Tuning a nanobody against a DUF3862 domain-containing protein

The starting design is a 120-residue nanobody that sits against the beta strands and nearby loops of its target, a DUF3862 domain-containing protein from Gammaproteobacteria. Every structure and effect described here comes from a computer prediction of the interface, not from a measurement.

Target sequence: MKFKNVLFMLSAIMLLSACSKLTKDNYQQLEVGMSEGEVKAILGSADNCSQNIGTLTCVWGDEESKHIKVRFIADAAITFSNNGL

Starting nanobody: QLQLVESGGGLVQPGGSLRLSCEASGFTFDIAVDAWYRQAPGKQRELVAFILPNDRTYYADSVKGRFTISRDNAKNTVYLQMNSLRPEDTAIYYCAKYVKVYGEDDADYWGKGTPVTVSS

Here is the predicted structure of the unmutated complex.
Amino acid sequence: MKFKNVLFMLSAIMLLSACSKLTKDNYQQLEVGMSEGEVKAILGSADNCSQNIGTLTCVWGDEESKHIKVRFIADAAITFSNNGL
Amino acid sequence: QLQLVESGGGLVQPGGSLRLSCEASGFTFDIAVDAWYRQAPGKQRELVAFILPNDRTYYADSVKGRFTISRDNAKNTVYLQMNSLRPEDTAIYYCAKYVKVYGEDDADYWGKGTPVTVSS
């Protein structure tokens, strides 16, 4: 059994899945007022979230390159931005 | 630059009403969330209410049923109708606007505040 080939294929599949949800089509599905759960249903789990006074900012992807960023107040999406899509 | 100017604050008896206004001047934005915050002496600034571009609203539990946020886009003005005022509503009230800036990070704008005092 070729263990190296199986491990390489699994790694490639995981990387493909992580990148496939950062698309213009998915970004365009986001609407003001969506909950975190509704956004996660479109984009998957956020890579990083940070809390400020009354706001939550979550990032999908890498903030320094290809990403989607969503800001929430009281579990309602209020602003969106992206780069590299 | 976008500037926010609050007005309508003042001294009022318990049980009274005030209507705060927040007028925006400068840039107009297609996508903005408007919010009211307040800060009582010695306390942290707290969210009171916000209104989304689709007119959905949120209210803090402490003001729900007594306060109403609204917006007149033609006048670039956001209102906070405050009814059944209580001494614990005494604070400096600030309006805030959260906007999406083309090609850049989102931006937050704050007014200078309007004081509201509720006392006998």
């Amino acid at each position: 059994m070729k263990f190296k080939n199986v491990l390489f294929m699994l790694s490639a599949i995981m990387l493909l899945s992580a990148c496939s949800k950062l698309t213009k089509d998915n970004y365009q599905q986001l609407e003001v007022g969506m909950s975190e759960g509704e956004v996660k249903a479109i984009l998957g789990s956020a890579d990083n979230c940070s809390q400020n006074i009354g706001t939550l900012t979550c990032v999908w992807g890498d903030e320094e390159s290809k990403h989607i960023k969503v800001r929430f107040i009281a579990d309602a999406a209020i602003t969106f931005s992206n780069n590299g899509l | 630059q976008l500037q926010l100017v609050e007005s309508g604050g003042g001294l009022v008896q318990p049980g009274g009403s005030l209507r705060l206004s927040c007028e925006a001047s400068g840039f107009t934005f297609d996508i903005a969330v408007d919010a009211w915050y307040r800060q009582a002496p010695g306390k942290q600034r707290e969210l009171v209410a916000f209104i989304l571009p689709n007119d959905r609203t949120y209210y803090a539990d402490s003001v729900k049923g007594r306060f109403t946020i609204s917006r007149d886009n033609a006048k670039n003005t956001v209102y906070l109708q405050m009814n059944s005022l209580r001494p614990e509503d005494t604070a400096i009230y600030y309006c805030a606007k959260y906007v999406k800036v083309y090609g850049e990070d989102d931006a937050d704008y704050w007014g200078k505040g309007t004081p509201v005092t509720v006392s006998s």

Numbering is sequential along each chain and follows no antibody scheme. The nanobody's V33 in CDR1, F50 and Y58 in CDR2, and Y98 in CDR3 cover a hydrophobic patch formed by target I73, A74, A76 and I78. CDR2 also meets a target loop, with L52 and P53 against target V32 and R56 hydrogen-bonded to the backbone of target G33. CDR3 adds polar contacts: K100 hydrogen-bonds to target Y27 and the target F80 backbone, D106 hydrogen-bonds to target T79, and D105 and D108 form salt bridges with target K69 and R71, respectively. Each variant is built on and compared with the parent sequence, meaning the best design so far.

A107K, in CDR3, is predicted to be tolerated, and the parent sequence stays. Neither alanine nor lysine holds a steady contact with the target, although the nanobody's Y98 gains one with target T55.

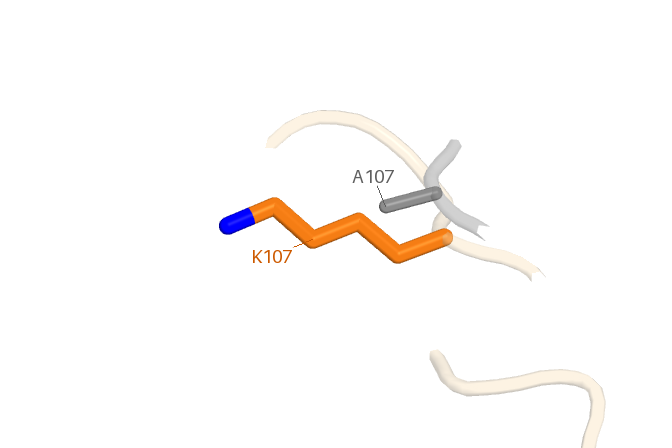
A107K has no target residue close enough to draw; close-ups show old side chains in gray, new ones in orange and target residues in blue. These views use one predicted model apiece and draw its polar contacts as dashes; only those that persist from model to model count as bonds in the text.

K100S leaves predicted affinity about the same and is not kept. Serine gives up the hydrogen bond to target Y27, retains the one to the target F80 backbone and rests against target T79. Lysine's charge and length therefore seem dispensable.

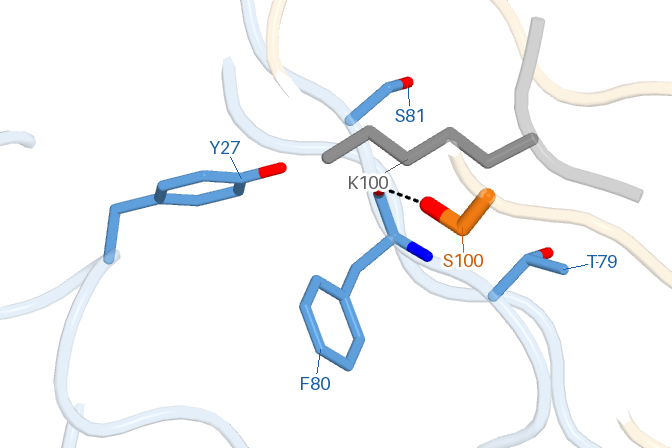
K100S with target Y27, T79, F80 and S81.

P53S/K100Q is predicted to be advantageous and becomes the parent sequence. S53 only grazes target V32, where proline made fuller contact. Q100 loses target Y27, meets target T79 and preserves the hydrogen bond to the target F80 backbone, while Y98 gains target T55. Glutamine may suit this stretch of strand, but the benefit cannot be assigned to either mutation alone.

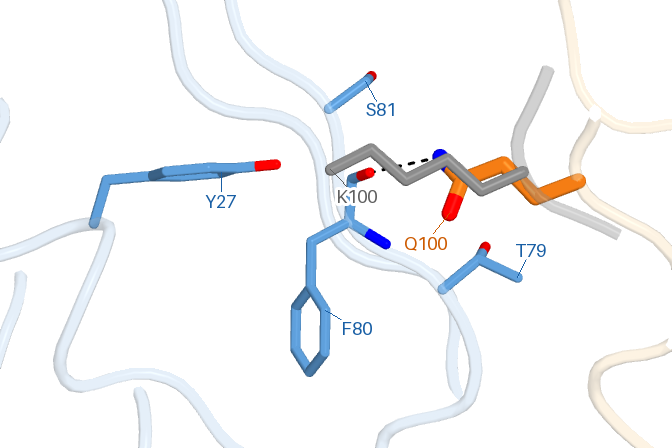
K100Q with target Y27, T79, F80 and S81.

Y102E, in CDR3, is computed to be neutral and is set aside. Neither side chain engages the target steadily, which probably explains why so large a chemical change matters so little.

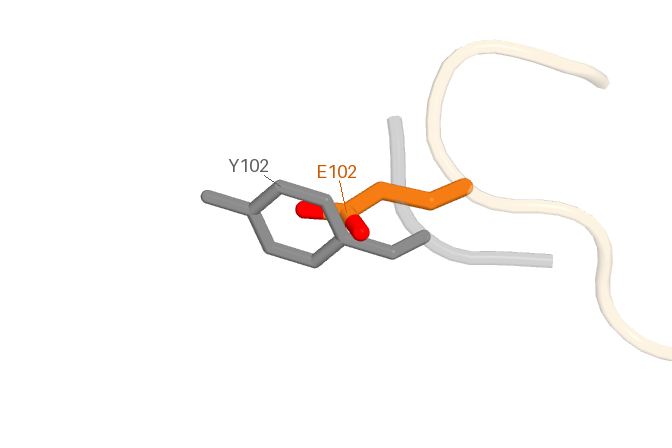
Y102E, with no target residue near enough to show.

With D106E/D108Y, predicted binding is weaker, so the parent sequence stands. E106 keeps aspartate's contacts with target R71 and T79 and adds a salt bridge to that arginine. Y108 forfeits its own bridge to target R71 and merely brushes target I73, and Y98 loses target T55. Moving the salt bridge to position 106 apparently does not make up for these changes.

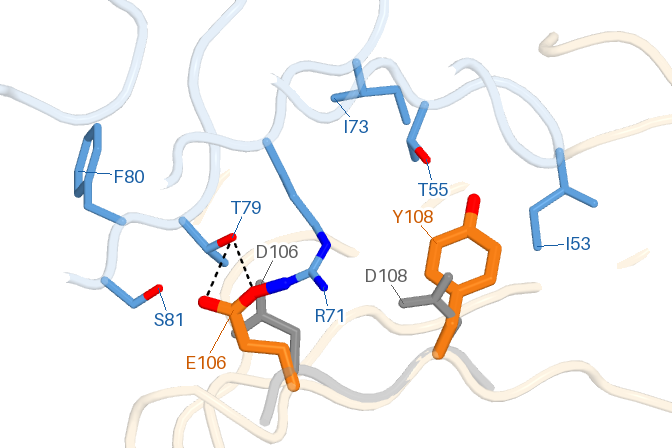
D106E/D108Y among target residues including R71, I73 and T79.

Q100I/D108Y is predicted to be damaging and is dropped. Isoleucine still lies against target T79 but lacks the hydrogen bond to target F80. Tyrosine trades the salt bridge for glancing contacts with target I53, T55 and I73. Nearby, Y98 gains a hydrogen bond to target R71, but it and framework L47 leave target I73. The polar links lost at the mutated positions are a plausible cause, though their shares cannot be separated.

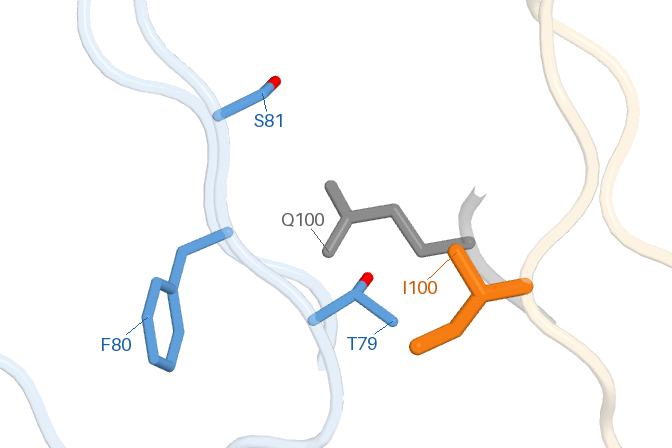
Q100I beside target T79, F80 and S81.

For Q100L/D106H, predicted affinity is lower, and neither mutation is retained. Leucine touches target F80 and histidine touches target T79, but the former hydrogen bonds to both are gone and the nanobody shifts its pose. Simple contact seems a poor substitute for hydrogen bonding along this strand.

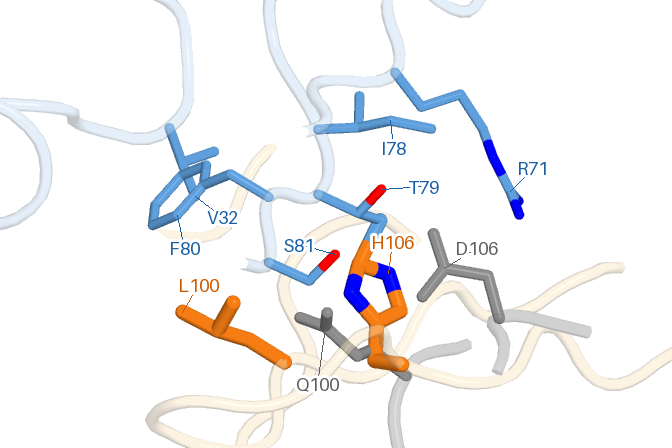
Q100L/D106H among target residues including R71, T79 and F80.

R56F is computed to be unfavorable and is discarded. In the parent sequence, arginine only skims target V32 and G33, and phenylalanine finds no steady partner. The nanobody's F50 loses target A76, while D105 recovers its salt bridge to target K69. A hydrophobic ring may be ill suited to a position with no target surface to cover it.

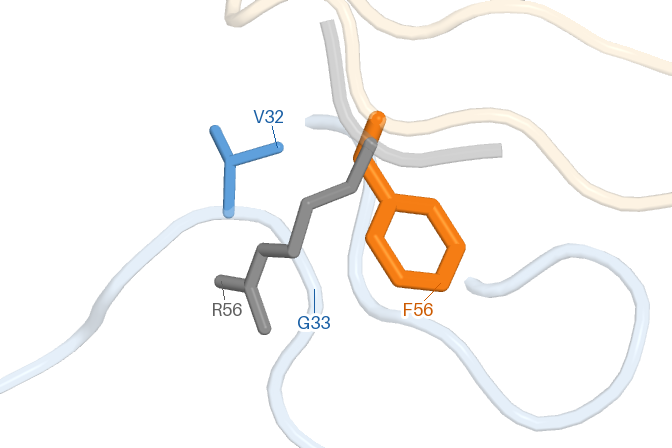
R56F near target V32 and G33.

L52I/Y58M gives weaker predicted binding and is also left behind. Isoleucine keeps leucine's contact with target V32, whereas methionine loses tyrosine's contact with target A74. Either the altered branching at 52 or the methionine at 58 could be responsible.

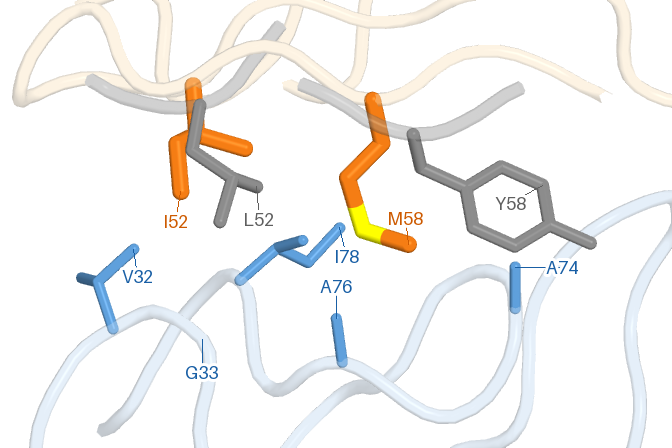
L52I/Y58M with target residues including V32 and A74.

Y58D is predicted to be advantageous and joins the parent sequence. Aspartate also loses target A74, so that loss alone is unlikely to explain the previous result. Elsewhere, the nanobody's A32 meets target I78, its V33 meets target I73, and R56 regains its hydrogen bond to the target G33 backbone, although F50 loses target A76. The shorter, polar side chain may let CDR1 and CDR2 settle more comfortably.

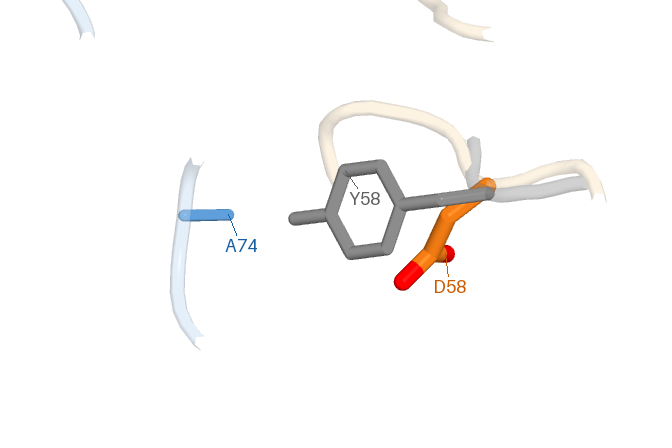
Y58D near target A74.

Y102E, repeated on this new parent sequence, leaves predicted binding essentially unchanged and is not adopted. The position still has no lasting contact with the target in either form.

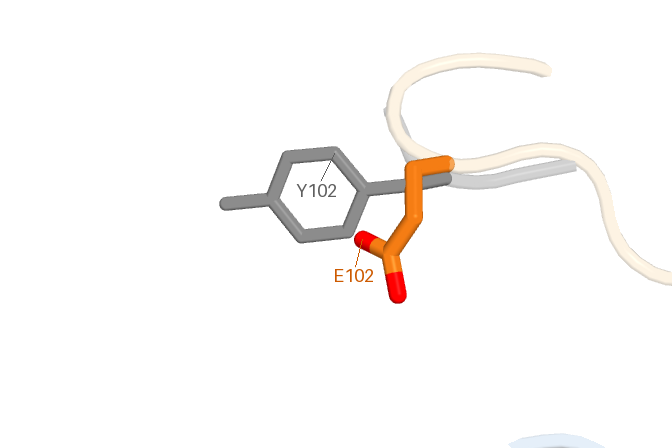
Y102E, with no target residue within drawing range.

With V33A, predicted affinity is higher, and the mutation is carried forward. Valine touched target I73 and I78. Alanine keeps only the latter, but F50 recovers target A76. A smaller side chain in CDR1 may leave its neighbors room to fit the hydrophobic patch.

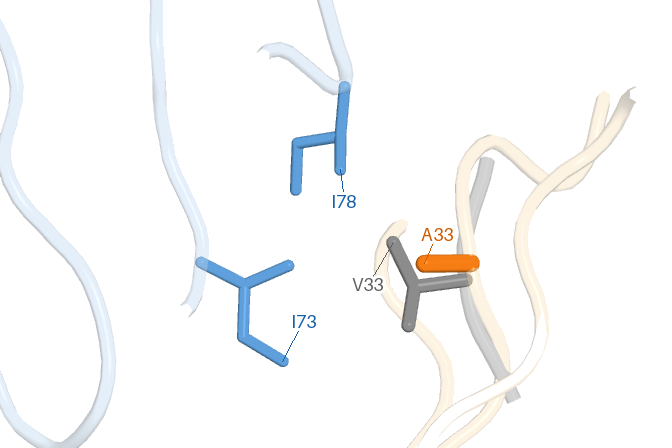
V33A with target I73 and I78.

R56E is predicted to be tolerated, without displacing the parent sequence. Arginine's hydrogen bond to the target G33 backbone gives way to a faint touch. Neither that bond nor the positive charge appears essential.

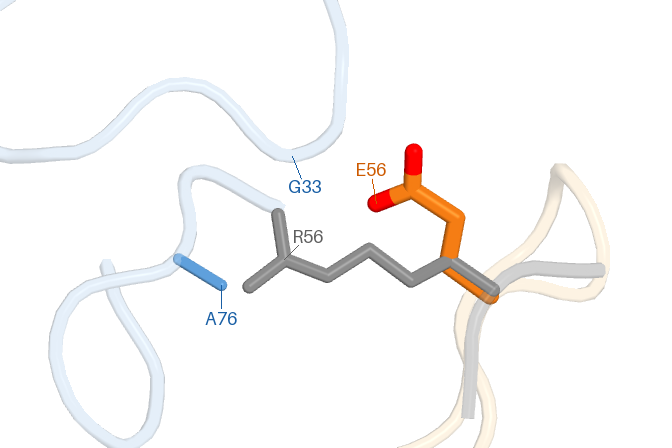
R56E near target G33 and A76.

S53V makes little difference to predicted affinity, so serine stays. Valine sits more fully against target V32, but the nanobody's N54 loses its hydrogen bond to that residue's backbone. The gain and loss may cancel.

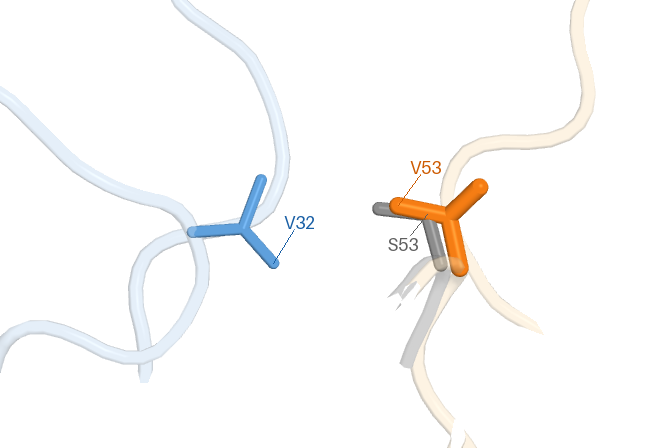
S53V beside target V32.

A33P/N54F is predicted to be severely damaging and is rejected. Proline keeps alanine's contact with target I78, but the adjacent A32 loses its own. In CDR2, asparagine both touched target V32 and hydrogen-bonded to its backbone, and phenylalanine does neither. That loss, a CDR1 backbone constrained by proline, or both could account for the large drop.

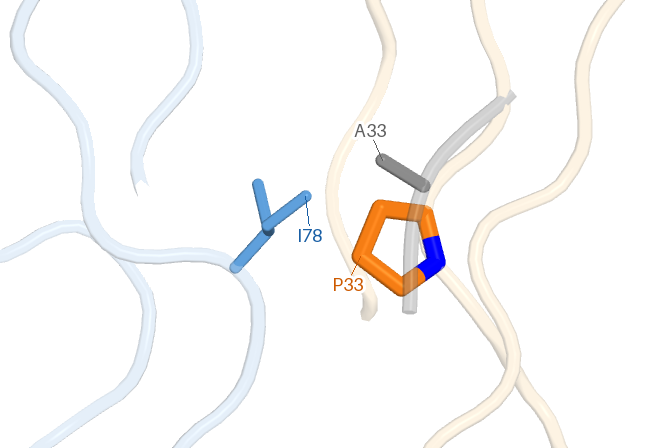
A33P beside target I78.

D105P is computed to be neutral and is not taken up. Aspartate has no steady target contact in this parent sequence, and proline makes none either. D106 loses some close contact with target T79, at no evident cost.

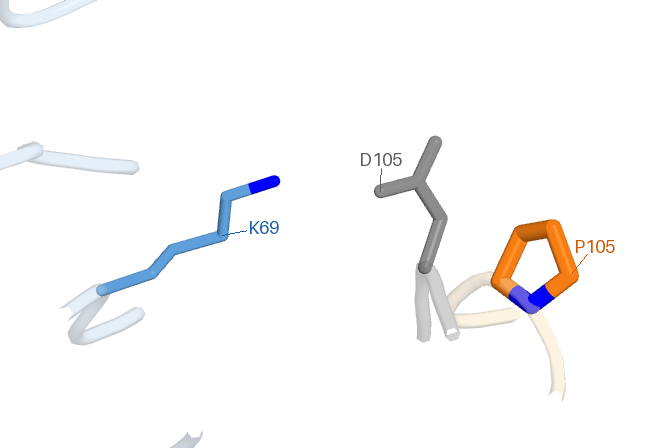
D105P near target K69.

A32W weakens predicted binding, so alanine remains. Where alanine touched only target I78, tryptophan also reaches target V32 and T79, but Q100 loses its hydrogen bond to the target F80 backbone. Extra bulk in CDR1 may disturb the fit along this strand.

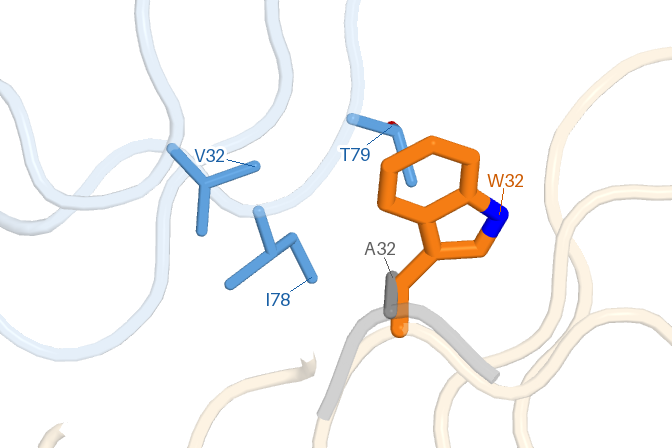
A32W with target V32, I78 and T79.

R56Q/A107K is computed to be favorable and becomes the parent sequence. Glutamine exchanges the hydrogen bond to target G33 for light touches on target V32 and G33, and position 107 still has no steady partner. These contacts do not explain the gain. A107K alone was neutral, but on an earlier parent sequence, so the credit stays with the pair.

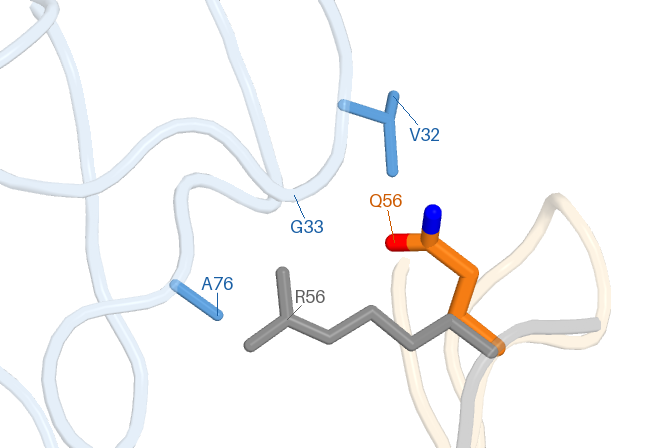
R56Q near target V32, G33 and A76.

With A32Q, predicted affinity is lower, and the parent sequence holds. Glutamine keeps the contact with target I78 and adds target T79, so no lost contact explains the result. Taken with A32W, it suggests that this position has little room for a larger side chain, whether polar or aromatic.

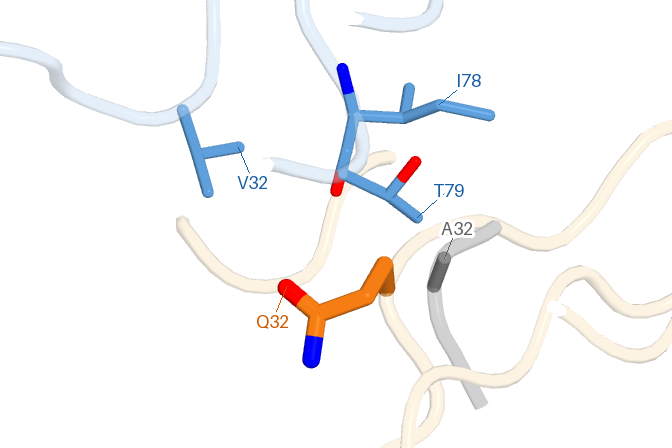
A32Q with target V32, I78 and T79.

The best design overall carries V33A/P53S/R56Q/Y58D/K100Q/A107K. Its predicted binding is far stronger than that of the starting design, and its interface is modelled with confidence.

Final nanobody: QLQLVESGGGLVQPGGSLRLSCEASGFTFDIAADAWYRQAPGKQRELVAFILSNDQTDYADSVKGRFTISRDNAKNTVYLQMNSLRPEDTAIYYCAKYVQVYGEDDKDYWGKGTPVTVSS

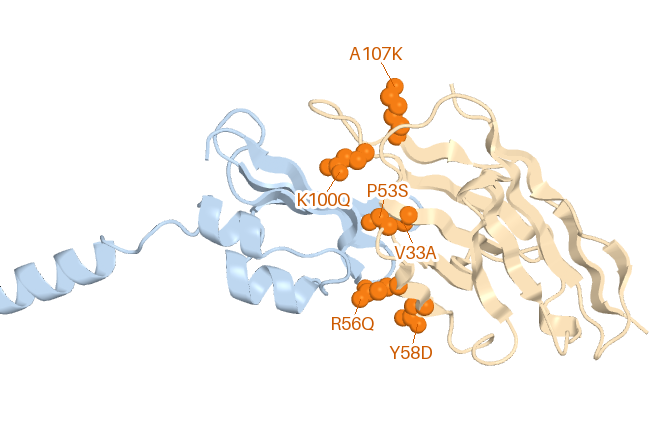
The final complex, with the target in pale blue, the nanobody in pale orange and side chains that differ from the start as orange spheres.

The predictions favor a binder that covers the target's hydrophobic patch at I73, A74, A76 and I78 with the aromatic F50 and Y98, helped by L47, while keeping positions 32 and 33 as small as alanine. Framework Y37 and W110 extend the interface to target G54 and I53. The roles of these aromatic and framework residues rest on modelled contacts alone, since none was mutated. On the CDR2 side, L52 and N54 hold target V32.

In CDR3, the predictions favor specific polar partners: a hydrogen-bonding residue such as glutamine at 100 for the target F80 backbone, aspartate at 106 for target T79, and aspartate at 108 for target R71. Polar side chains also fare best at binder positions 56 and 58, while 53, 102, 105 and 107 appear more permissive, although D105 ends up near the like charge of target E63. The changes to avoid are bulk at 32 and phenylalanine at 56. On the less direct evidence of paired mutations, the predictions also disfavor hydrophobic residues at 100, loss of the acid at 106 or 108, L52I/Y58M and, above all, A33P/N54F.